The target is Protein yippee-like, from Brassicaceae.

Target sequence: MGESKTLPKYFYLISKKFVGASGAAFMFSQAMNVVVGPKIGRKLLTGSYVVEDVMCSKCGEKLGWKYVETFNLKQRYKEGMFVIEKLKLTKKY

Starting antibody Fv, numbered sequentially along each chain: VH: EVQLVESGGGLVQPGGSLRLSCAASGFTFSDYFIHWVRQSPGKGLEWVARIYPKFLTTRYADSVKGRFTISADTSKNTAYLQMNSLRAEDTAIYYCSRASPKSDLGFDYWGQGTLVTVSS VL: DIQMTQSPILLSASVGDRVTITCRASQDVEDQVAWYQQRTNGSPRLLIYSASNLYSGVPSRFSGSRSGTDFTLTISSLQPEDIADYYCQQIYISRTTFGAGTKVEIK

Predicted structure:
């Protein structure tokens, strides 16, 4: 278990009810020590979105995605939120 | 009874600042988006910004990015719009309104508005 | 940005007339359109949401419809209290936009 300032950190768990490429995923309102990729259109289970891939700032490992644009009011709360695959998390939340 | 009450409007010189308040009552404040929408003769109704107080996430219109900041104090059931570097084209009546993230309803309640005049 | 092109700008009609206001979105917005009434010196009041659903407390003479990107607000029998400005709004994206408005007046 590292104490490095450069490892990804996630704050304010919102939901554990998401699904990513490797299975279960968790939504957080904040993430640190990550970088985002280009904006891309993506069709997910709940609809279409514009997202940015989220990667570890140190090693480049893909961790999940960040919601950028949503296309209906019921999904709007997701804008700005980070979804991180459970297998990519540390147990610190 | 759901109410939204704006305050803080007034006359200000170009380049100046104002802070608007939107006091909410009659509903669970943190469960709703709070929006600022302004209305002027030249541009009609124009959305300005929104906040989701539960997570404090924000969005802004391009015309105000970098100059305006929306915020919320859930202990006071109040949203704020800090307006800096004001320009003549910011002159408008500013409304706050709400929208539910759990329904298809539009902006179902609006305040009475507060007038902001930006003039030399 | 999604433009909402509203017509007519001005509509004069008699009490009892059927009144129709049209709004065209510049792209597909699904049913994510609302309609508002604004009386002189008043605030916008929600009339219709999701293109065709009547908001609670709004008289049943108001209705909304959609055909593709064309949206319509109808007042089946115009009443004196319906003198107001009317606006459409898309809420399909966070950068919500409004039509330019339609002034409805009595002849």
């Amino acid at each position: 278990m590292g104490e490095s300032k450069t490892l990804p950190k996630y704050f304010y768990l919102i939901s554990k009810k998401f699904v990513g490429a490797s299975g279960a995923a968790f939504m957080f309102s904040q993430a640190m020590n990550v970088v985002v990729g280009p904006k891309i259109g993506r069709k997910l289970l709940t609809g279409s979105y514009v997202v940015e891939d989220v990667m570890c700032s140190k090693c480049g490992e893909k961790l999940g995605w960040k919601y950028v644009e949503t296309f209906n009011l019921k999904q709007r709360y997701k804008e700005g939120m980070f979804v991180i695959e459970k297998l990519k998390l540390t147990k610190k939340y | 009874e759901v109410q939204l009450v704006e305050s803080g409007g007034g006359l200000v010189q170009p380049g100046g600042s104002l802070r608007l308040s939107c006091a909410a009552s009659g509903f669970t404040f943190s469960d709703y988006f709070i929006h600022w929408v302004r209305q002027s003769p030249g541009k009609g109704l124009e959305w300005v910004a929104r906040i989701y107080p539960k997570f404090l996430t924000t969005r802004y219109a391009d015309s105000v990015k970098g100059r305006f900041t929306i915020s919320a104090d859930t202990s006071k059931n109040t949203a704020y719009l800090q307006m800096n570097s004001l320009r003549a084209e910011d002159t408008a009546i500013y409304y706050c309104s709400r929208a539910s993230p759990k329904s298809d309803l539009g902006f179902d309640y609006w305040g009475q508005g507060t007038l902001v005049t930006v003039s030399s | 940005d999604i433009q909402m092109t509203q017509s007519p700008i001005l509509l004069s009609a008699s009490v009892g007339d059927r009144v129709t206001i049209t709004c065209r979105a510049s792209q597909d917005v699904e049913d994510q359109v609302a309609w508002y009434q604004q009386r002189t010196n008043g605030s916008p009041r929600l009339l219709i949401y999701s293109a065709s659903n009547l908001y609670s407390g709004v008289p049943s003479r108001f209705s909304g419809s959609r055909s593709g990107t064309d949206f319509t607000l109808t007042i089946s029998s115009l009443q004196p209290e319906d003198i107001a400005d009317y606006y459409c709004q898309q809420i399909y994206i966070s950068r919500t936009t409004f039509g330019a408005g339609t002034k409805v007046e009595i002849k």

The structures and binding effects described here all come from computation rather than measurement.

## Heavy-chain Phe33Ile

Heavy-chain Phe33Ile, in CDR-H1, ranks far lower than the starting design. Phe33 lies against target Leu73, Arg76 and Tyr77, all in a helix. With isoleucine, the complex cannot be modelled reliably. A short, branched side chain probably cannot replace the ring's broad face.

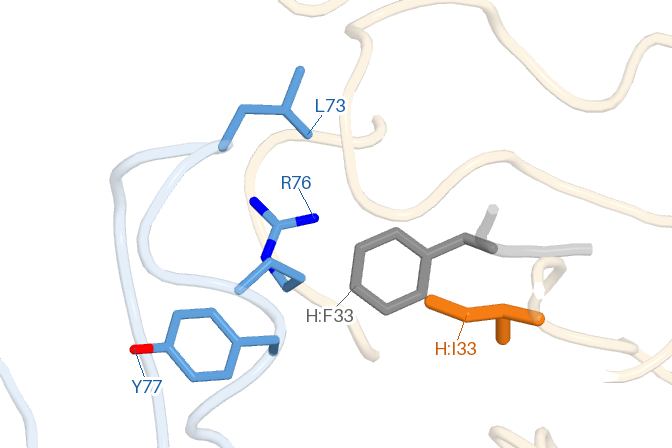
Heavy-chain Phe33Ile, with the old side chain in gray, the new in orange, and target Leu73, Arg76 and Tyr77 in blue. Dashes in these pictures mark polar contacts in a single prediction; the description keeps to bonds found in a majority of the models.

## Heavy-chain Phe33Leu

Heavy-chain Phe33Leu is expected to reduce affinity. Leucine still reaches target Arg76 but loses Leu73 and Tyr77, while heavy-chain Asp104 gains contact with target Lys74. Both aliphatic replacements fall short, suggesting that hydrophobicity alone is insufficient. The starting design stays.

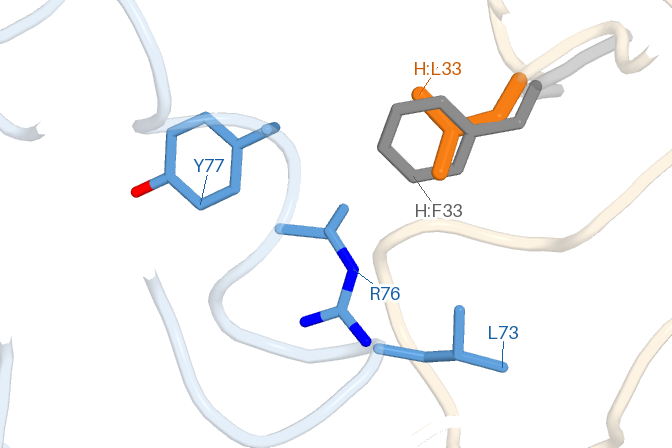
Heavy-chain Phe33Leu beside target Leu73, Arg76 and Tyr77.

## Heavy-chain Thr57Lys + light-chain Tyr92Met

With heavy-chain Thr57Lys + light-chain Tyr92Met, the modelled interaction gets stronger. In CDR-H2, Thr57 touches only target Met81. The longer lysine keeps that contact, rests against target Ser29 and hydrogen-bonds to the backbone of Ser29 and Gly80. In CDR-L3, Met92 preserves the tyrosine's contact with target Phe71 and backbone hydrogen bond to Arg76.

Nearby, heavy-chain Phe55 reaches target Ser29, and heavy-chain Arg50 meets target Arg76 despite their like charges. The lysine's bonds are a plausible source of the gain, but neither substitution is tested alone. Both carry forward.

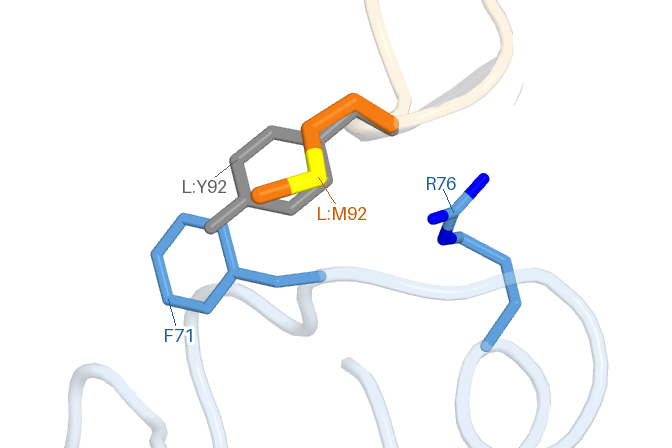
Light-chain Tyr92Met with target Phe71 and Arg76.

## Light-chain Ile91Val

Light-chain Ile91Val ranks higher and joins the best design so far. Valine, a methylene group smaller, retains the contact with target Leu73 and the backbone hydrogen bond to Arg76. The changes appear around target Tyr77, which leaves heavy-chain Phe33 but gains a backbone hydrogen bond with heavy-chain Pro101 and contact with heavy-chain Lys102. Less bulk may let CDR-H3 settle against the helix.

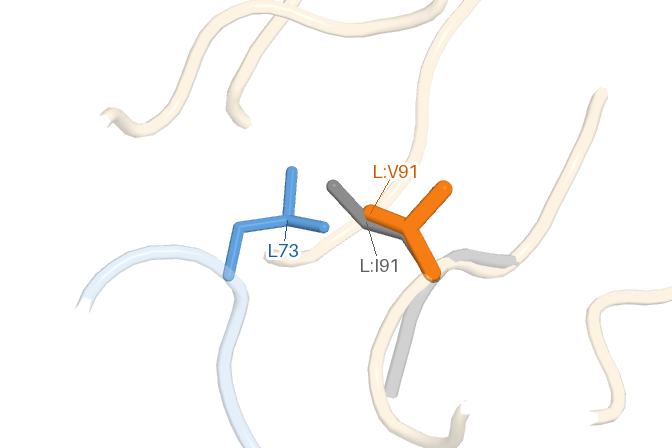
Light-chain Ile91Val next to target Leu73.

## Light-chain Met92Ile

Light-chain Met92Ile is predicted to be strongly deleterious. Isoleucine keeps the interactions with target Phe71 and Arg76 but loses a backbone hydrogen bond to Asn72. Heavy-chain Arg50 and Tyr52 lose target Arg76 and Met81, respectively, while heavy-chain Phe33 regains target Tyr77 and light-chain Ile93 reaches target Glu69. Unlike tyrosine and methionine, isoleucine branches at the beta carbon, which may distort the loop's fit. Met92 remains.

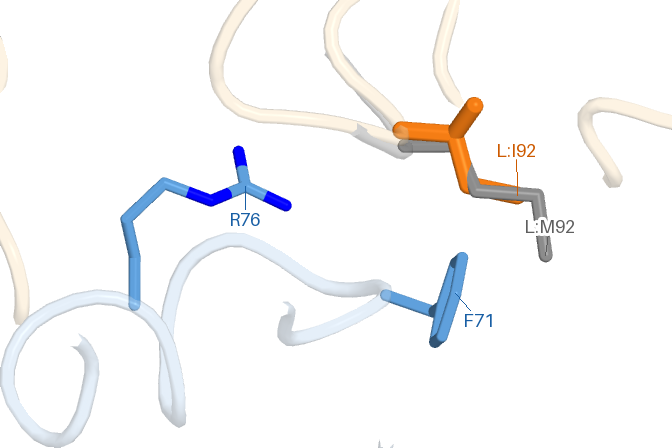
Light-chain Met92Ile alongside target Phe71 and Arg76.

## Heavy-chain Arg59Ile

Heavy-chain Arg59Ile is predicted to be neutral. This CDR-H2 arginine forms salt bridges with target Glu69 and Glu79 and hydrogen-bonds to the Val68 backbone, whereas isoleucine makes no lasting contact. Light-chain Gln32 and Met92 also lose target Asn72, and heavy-chain Arg50 no longer rests against target Arg76. The contacts do not explain why these losses cost so little. Arg59 is kept.

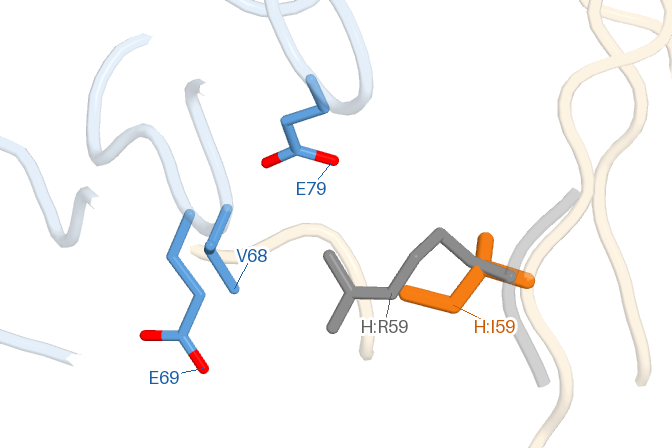
Heavy-chain Arg59Ile with target Val68, Glu69 and Glu79.

## Heavy-chain Tyr52Val

Heavy-chain Tyr52Val greatly weakens the modelled interaction and is set aside. The CDR-H2 tyrosine spans target Tyr77 in the helix and Met81 in a strand. The mutant has no dependable binding geometry, perhaps because valine is too short to bridge them.

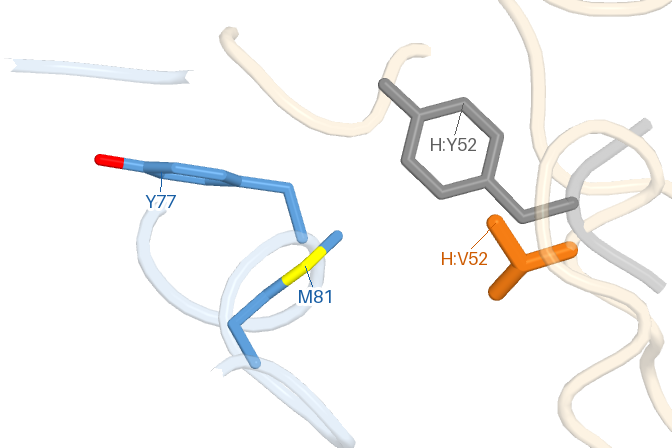
Heavy-chain Tyr52Val near target Tyr77 and Met81.

## Heavy-chain Lys102Asp + light-chain Arg95Ile

Heavy-chain Lys102Asp + light-chain Arg95Ile ranks far below the best design so far. Lys102 lies against target Tyr77, while Arg95, in CDR-L3, has no persistent contact at this stage. The mutant's placement is uncertain. Aspartate reverses the charge and shortens the side chain beside the ring, but either substitution could be responsible. Neither is retained.

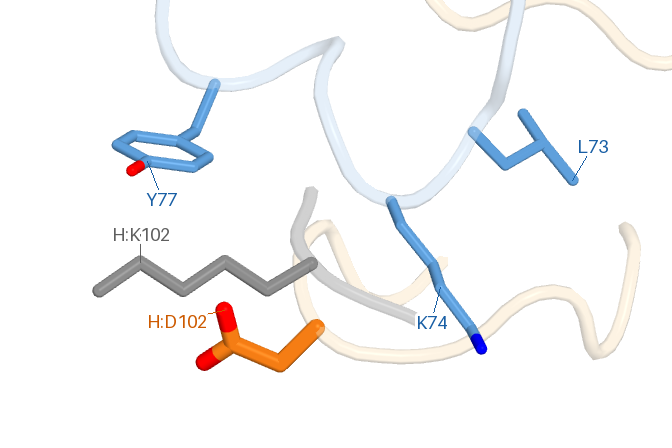
Heavy-chain Lys102Asp laid onto the earlier design's pose, with target Leu73, Lys74 and Tyr77.

## Light-chain Ser94Tyr

Light-chain Ser94Tyr is expected to reduce affinity sharply. This CDR-L3 serine hydrogen-bonds to Glu79 in a target loop, and the mutant yields no trustworthy complex. Tyrosine also has a hydroxyl, but its ring probably holds it too far out and crowds the site. Serine stays.

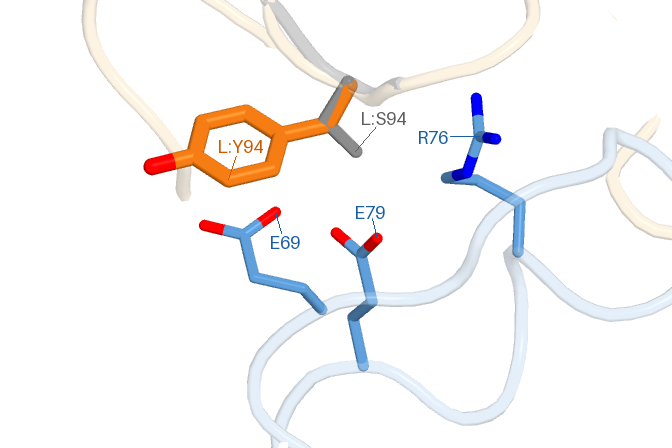
Light-chain Ser94Tyr laid onto the earlier design's pose, with target Glu69, Arg76 and Glu79.

## Heavy-chain Tyr52Thr

Heavy-chain Tyr52Thr ranks much lower. As with valine, the mutant cannot be placed reliably. Threonine offers a hydroxyl but lacks the ring that meets target Tyr77 and Met81, so both results point to a need for reach and surface area. Tyr52 remains.

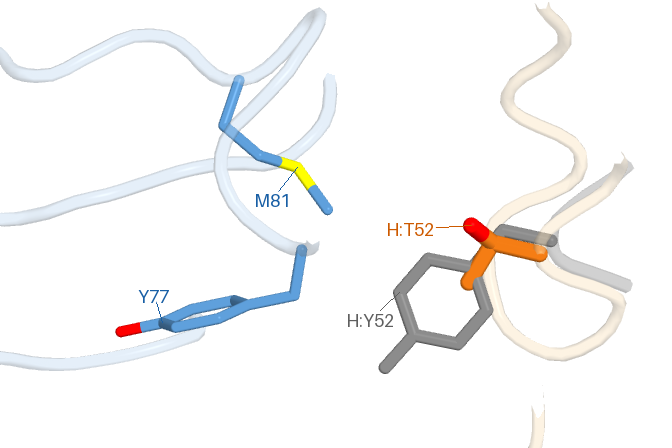
Heavy-chain Tyr52Thr beside target Tyr77 and Met81.

## Heavy-chain Ser103Asn + Asp104Asn

For heavy-chain Ser103Asn + Asp104Asn, the modelled interaction gets much weaker. In CDR-H3, Ser103 only grazes target Leu73 and Lys74, and Asp104 rests against Lys74. The mutant's binding mode is unresolved. Removing a negative charge near lysine or enlarging the serine could each hurt, and the pair is dropped.

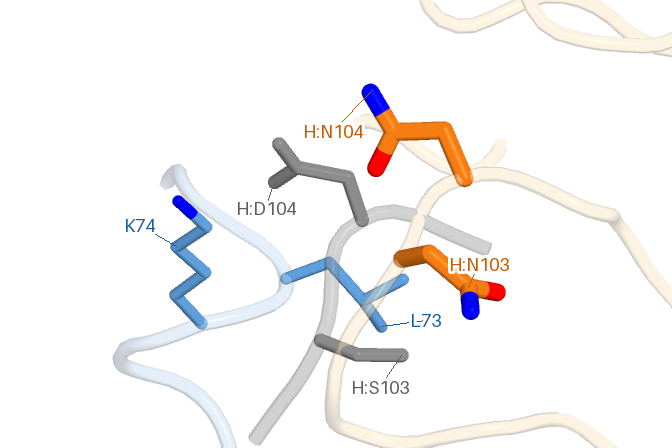
Heavy-chain Ser103Asn + Asp104Asn with target Leu73 and Lys74.

## Heavy-chain Gly106Pro

Heavy-chain Gly106Pro is expected to enhance affinity. Glycine makes no sustained contact, whereas the proline ring sits against target Leu73. Proline supplies nonpolar surface for the leucine and may also stiffen CDR-H3 in a suitable shape. This mutant becomes the best design so far.

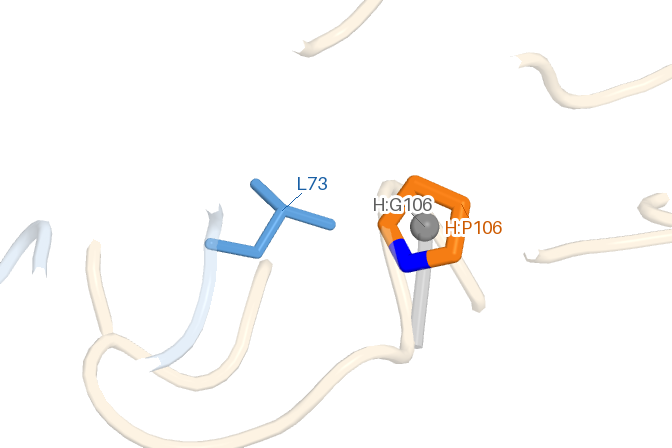
Heavy-chain Gly106Pro next to target Leu73.

## Heavy-chain Phe55Tyr + light-chain Arg95Ala

Heavy-chain Phe55Tyr + light-chain Arg95Ala ranks about level with the best design so far. Phe55, in CDR-H2, covers target Tyr12, Ile14, Ser29 and Met81, and tyrosine keeps all but Tyr12. Alanine removes the salt bridge that Arg95 now makes with target Glu69. Both changes seem tolerated, though opposing effects could cancel. Neither carries forward.

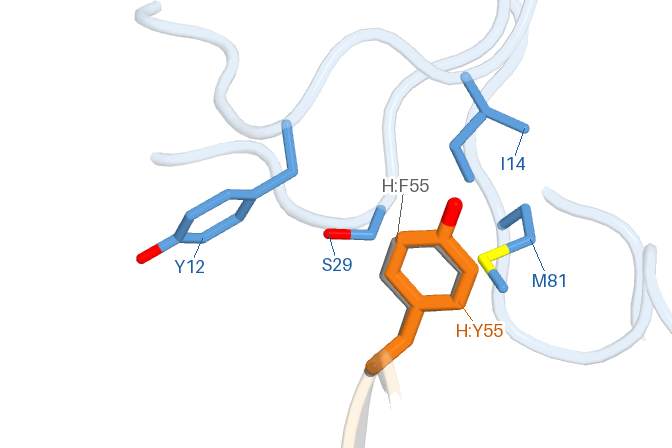
Heavy-chain Phe55Tyr with target Tyr12, Ile14, Ser29 and Met81.

## Heavy-chain Arg50Asn + Phe55Gln

Heavy-chain Arg50Asn + Phe55Gln is predicted to be highly deleterious. In CDR-H2, Arg50 forms a salt bridge with target Glu79 and lies against Arg76, while Phe55 covers the largely nonpolar patch around target Ile14 and Met81. No credible complex emerges with the amides. Losing the charge, the ring or both may be the cause, and the original residues stay.

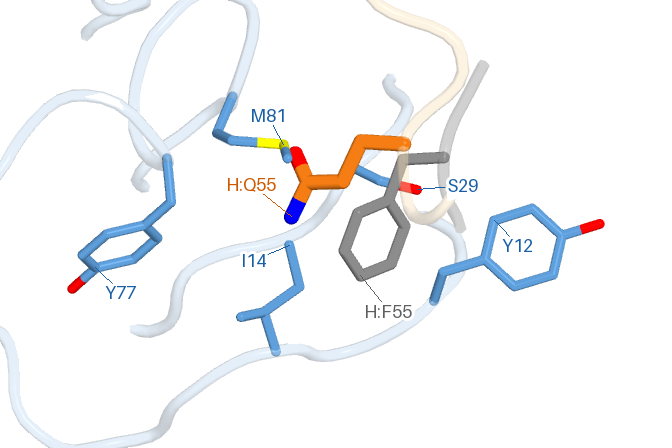
Heavy-chain Phe55Gln laid onto the earlier design's pose, with target Tyr12, Ile14, Ser29, Tyr77 and Met81.

## Light-chain Val91Trp

Light-chain Val91Trp ranks lower, so valine is kept. Tryptophan preserves the contact with target Leu73 and the backbone hydrogen bond to Arg76, leaving no lost contact to explain the decline. Since valine also outranks isoleucine, space here is probably limited.

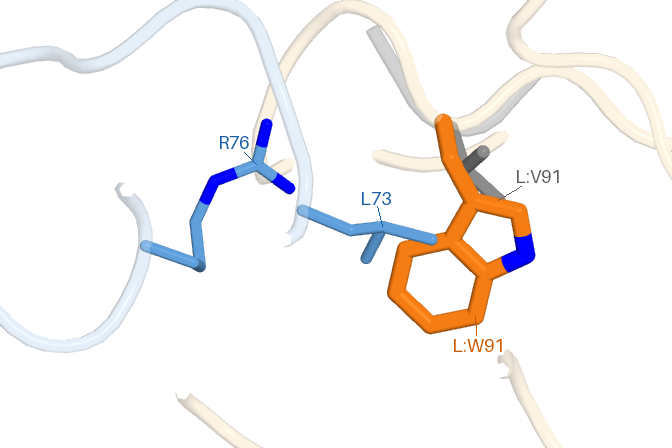
Light-chain Val91Trp beside target Leu73 and Arg76.

## Heavy-chain Ser103Leu

Heavy-chain Ser103Leu weakens the modelled interaction and is not adopted. Serine brushes target Leu73 and Lys74, but leucine finds no stable partner. Heavy-chain Arg50 and Tyr52 lose target Arg76 and Met81, respectively, while heavy-chain Phe33 regains target Tyr77. The added bulk may shift the antibody's seating.

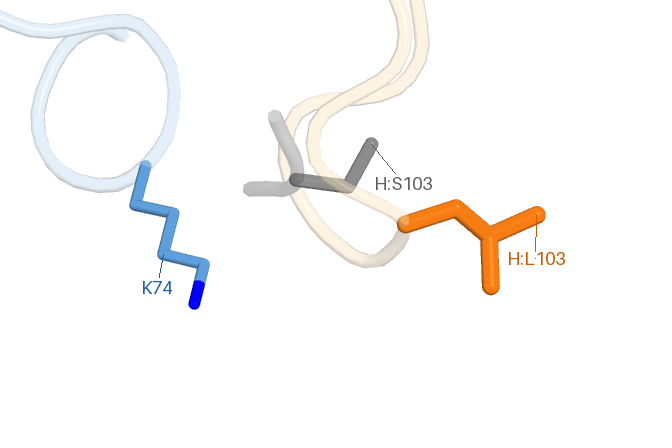
Heavy-chain Ser103Leu near target Lys74.

## What the target asks of a binder

The best design overall combines heavy-chain Thr57Lys + Gly106Pro with light-chain Ile91Val + Tyr92Met. It ranks far higher than the start, and its interface is predicted with confidence.

Final sequence: VH: EVQLVESGGGLVQPGGSLRLSCAASGFTFSDYFIHWVRQSPGKGLEWVARIYPKFLKTRYADSVKGRFTISADTSKNTAYLQMNSLRAEDTAIYYCSRASPKSDLPFDYWGQGTLVTVSS VL: DIQMTQSPILLSASVGDRVTITCRASQDVEDQVAWYQQRTNGSPRLLIYSASNLYSGVPSRFSGSRSGTDFTLTISSLQPEDIADYYCQQVMISRTTFGAGTKVEIK

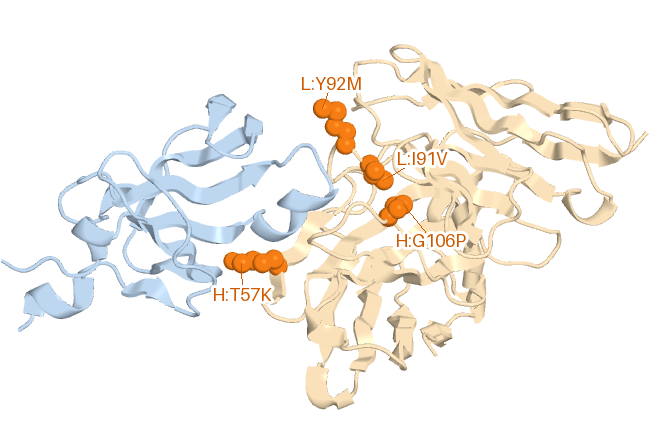
The whole final complex, with the target pale blue, the binder pale orange and side chains that differ from the start as orange spheres.

The predictions favor a close fit around the target helix from Leu73 to Tyr77. They prefer aromatic rings at heavy-chain 33 and 52, facing target Arg76 and Tyr77, and compact nonpolar residues against target Leu73: valine at light-chain 91 and proline at heavy-chain 106.

Around target Ser29 and Met81, the favored design has a ring at heavy-chain 55 and a lysine at heavy-chain 57 that reaches the target backbone, introduced together with the flexible light-chain Met92 beside target Phe71. Target Glu79 appears to suit a small hydrogen-bond donor at light-chain 94 and a positive charge at heavy-chain 50, although the latter rests on a paired substitution. The salt bridges from heavy-chain Arg59 and light-chain Arg95 seem less important.

The predictions argue against shrinking the rings at heavy-chain 33 and 52, beta branching at light-chain 92, and added bulk at light-chain 91 and 94 or heavy-chain 103. With less certainty, they also favor leaving heavy-chain Lys102 and Asp104 in place against the helix.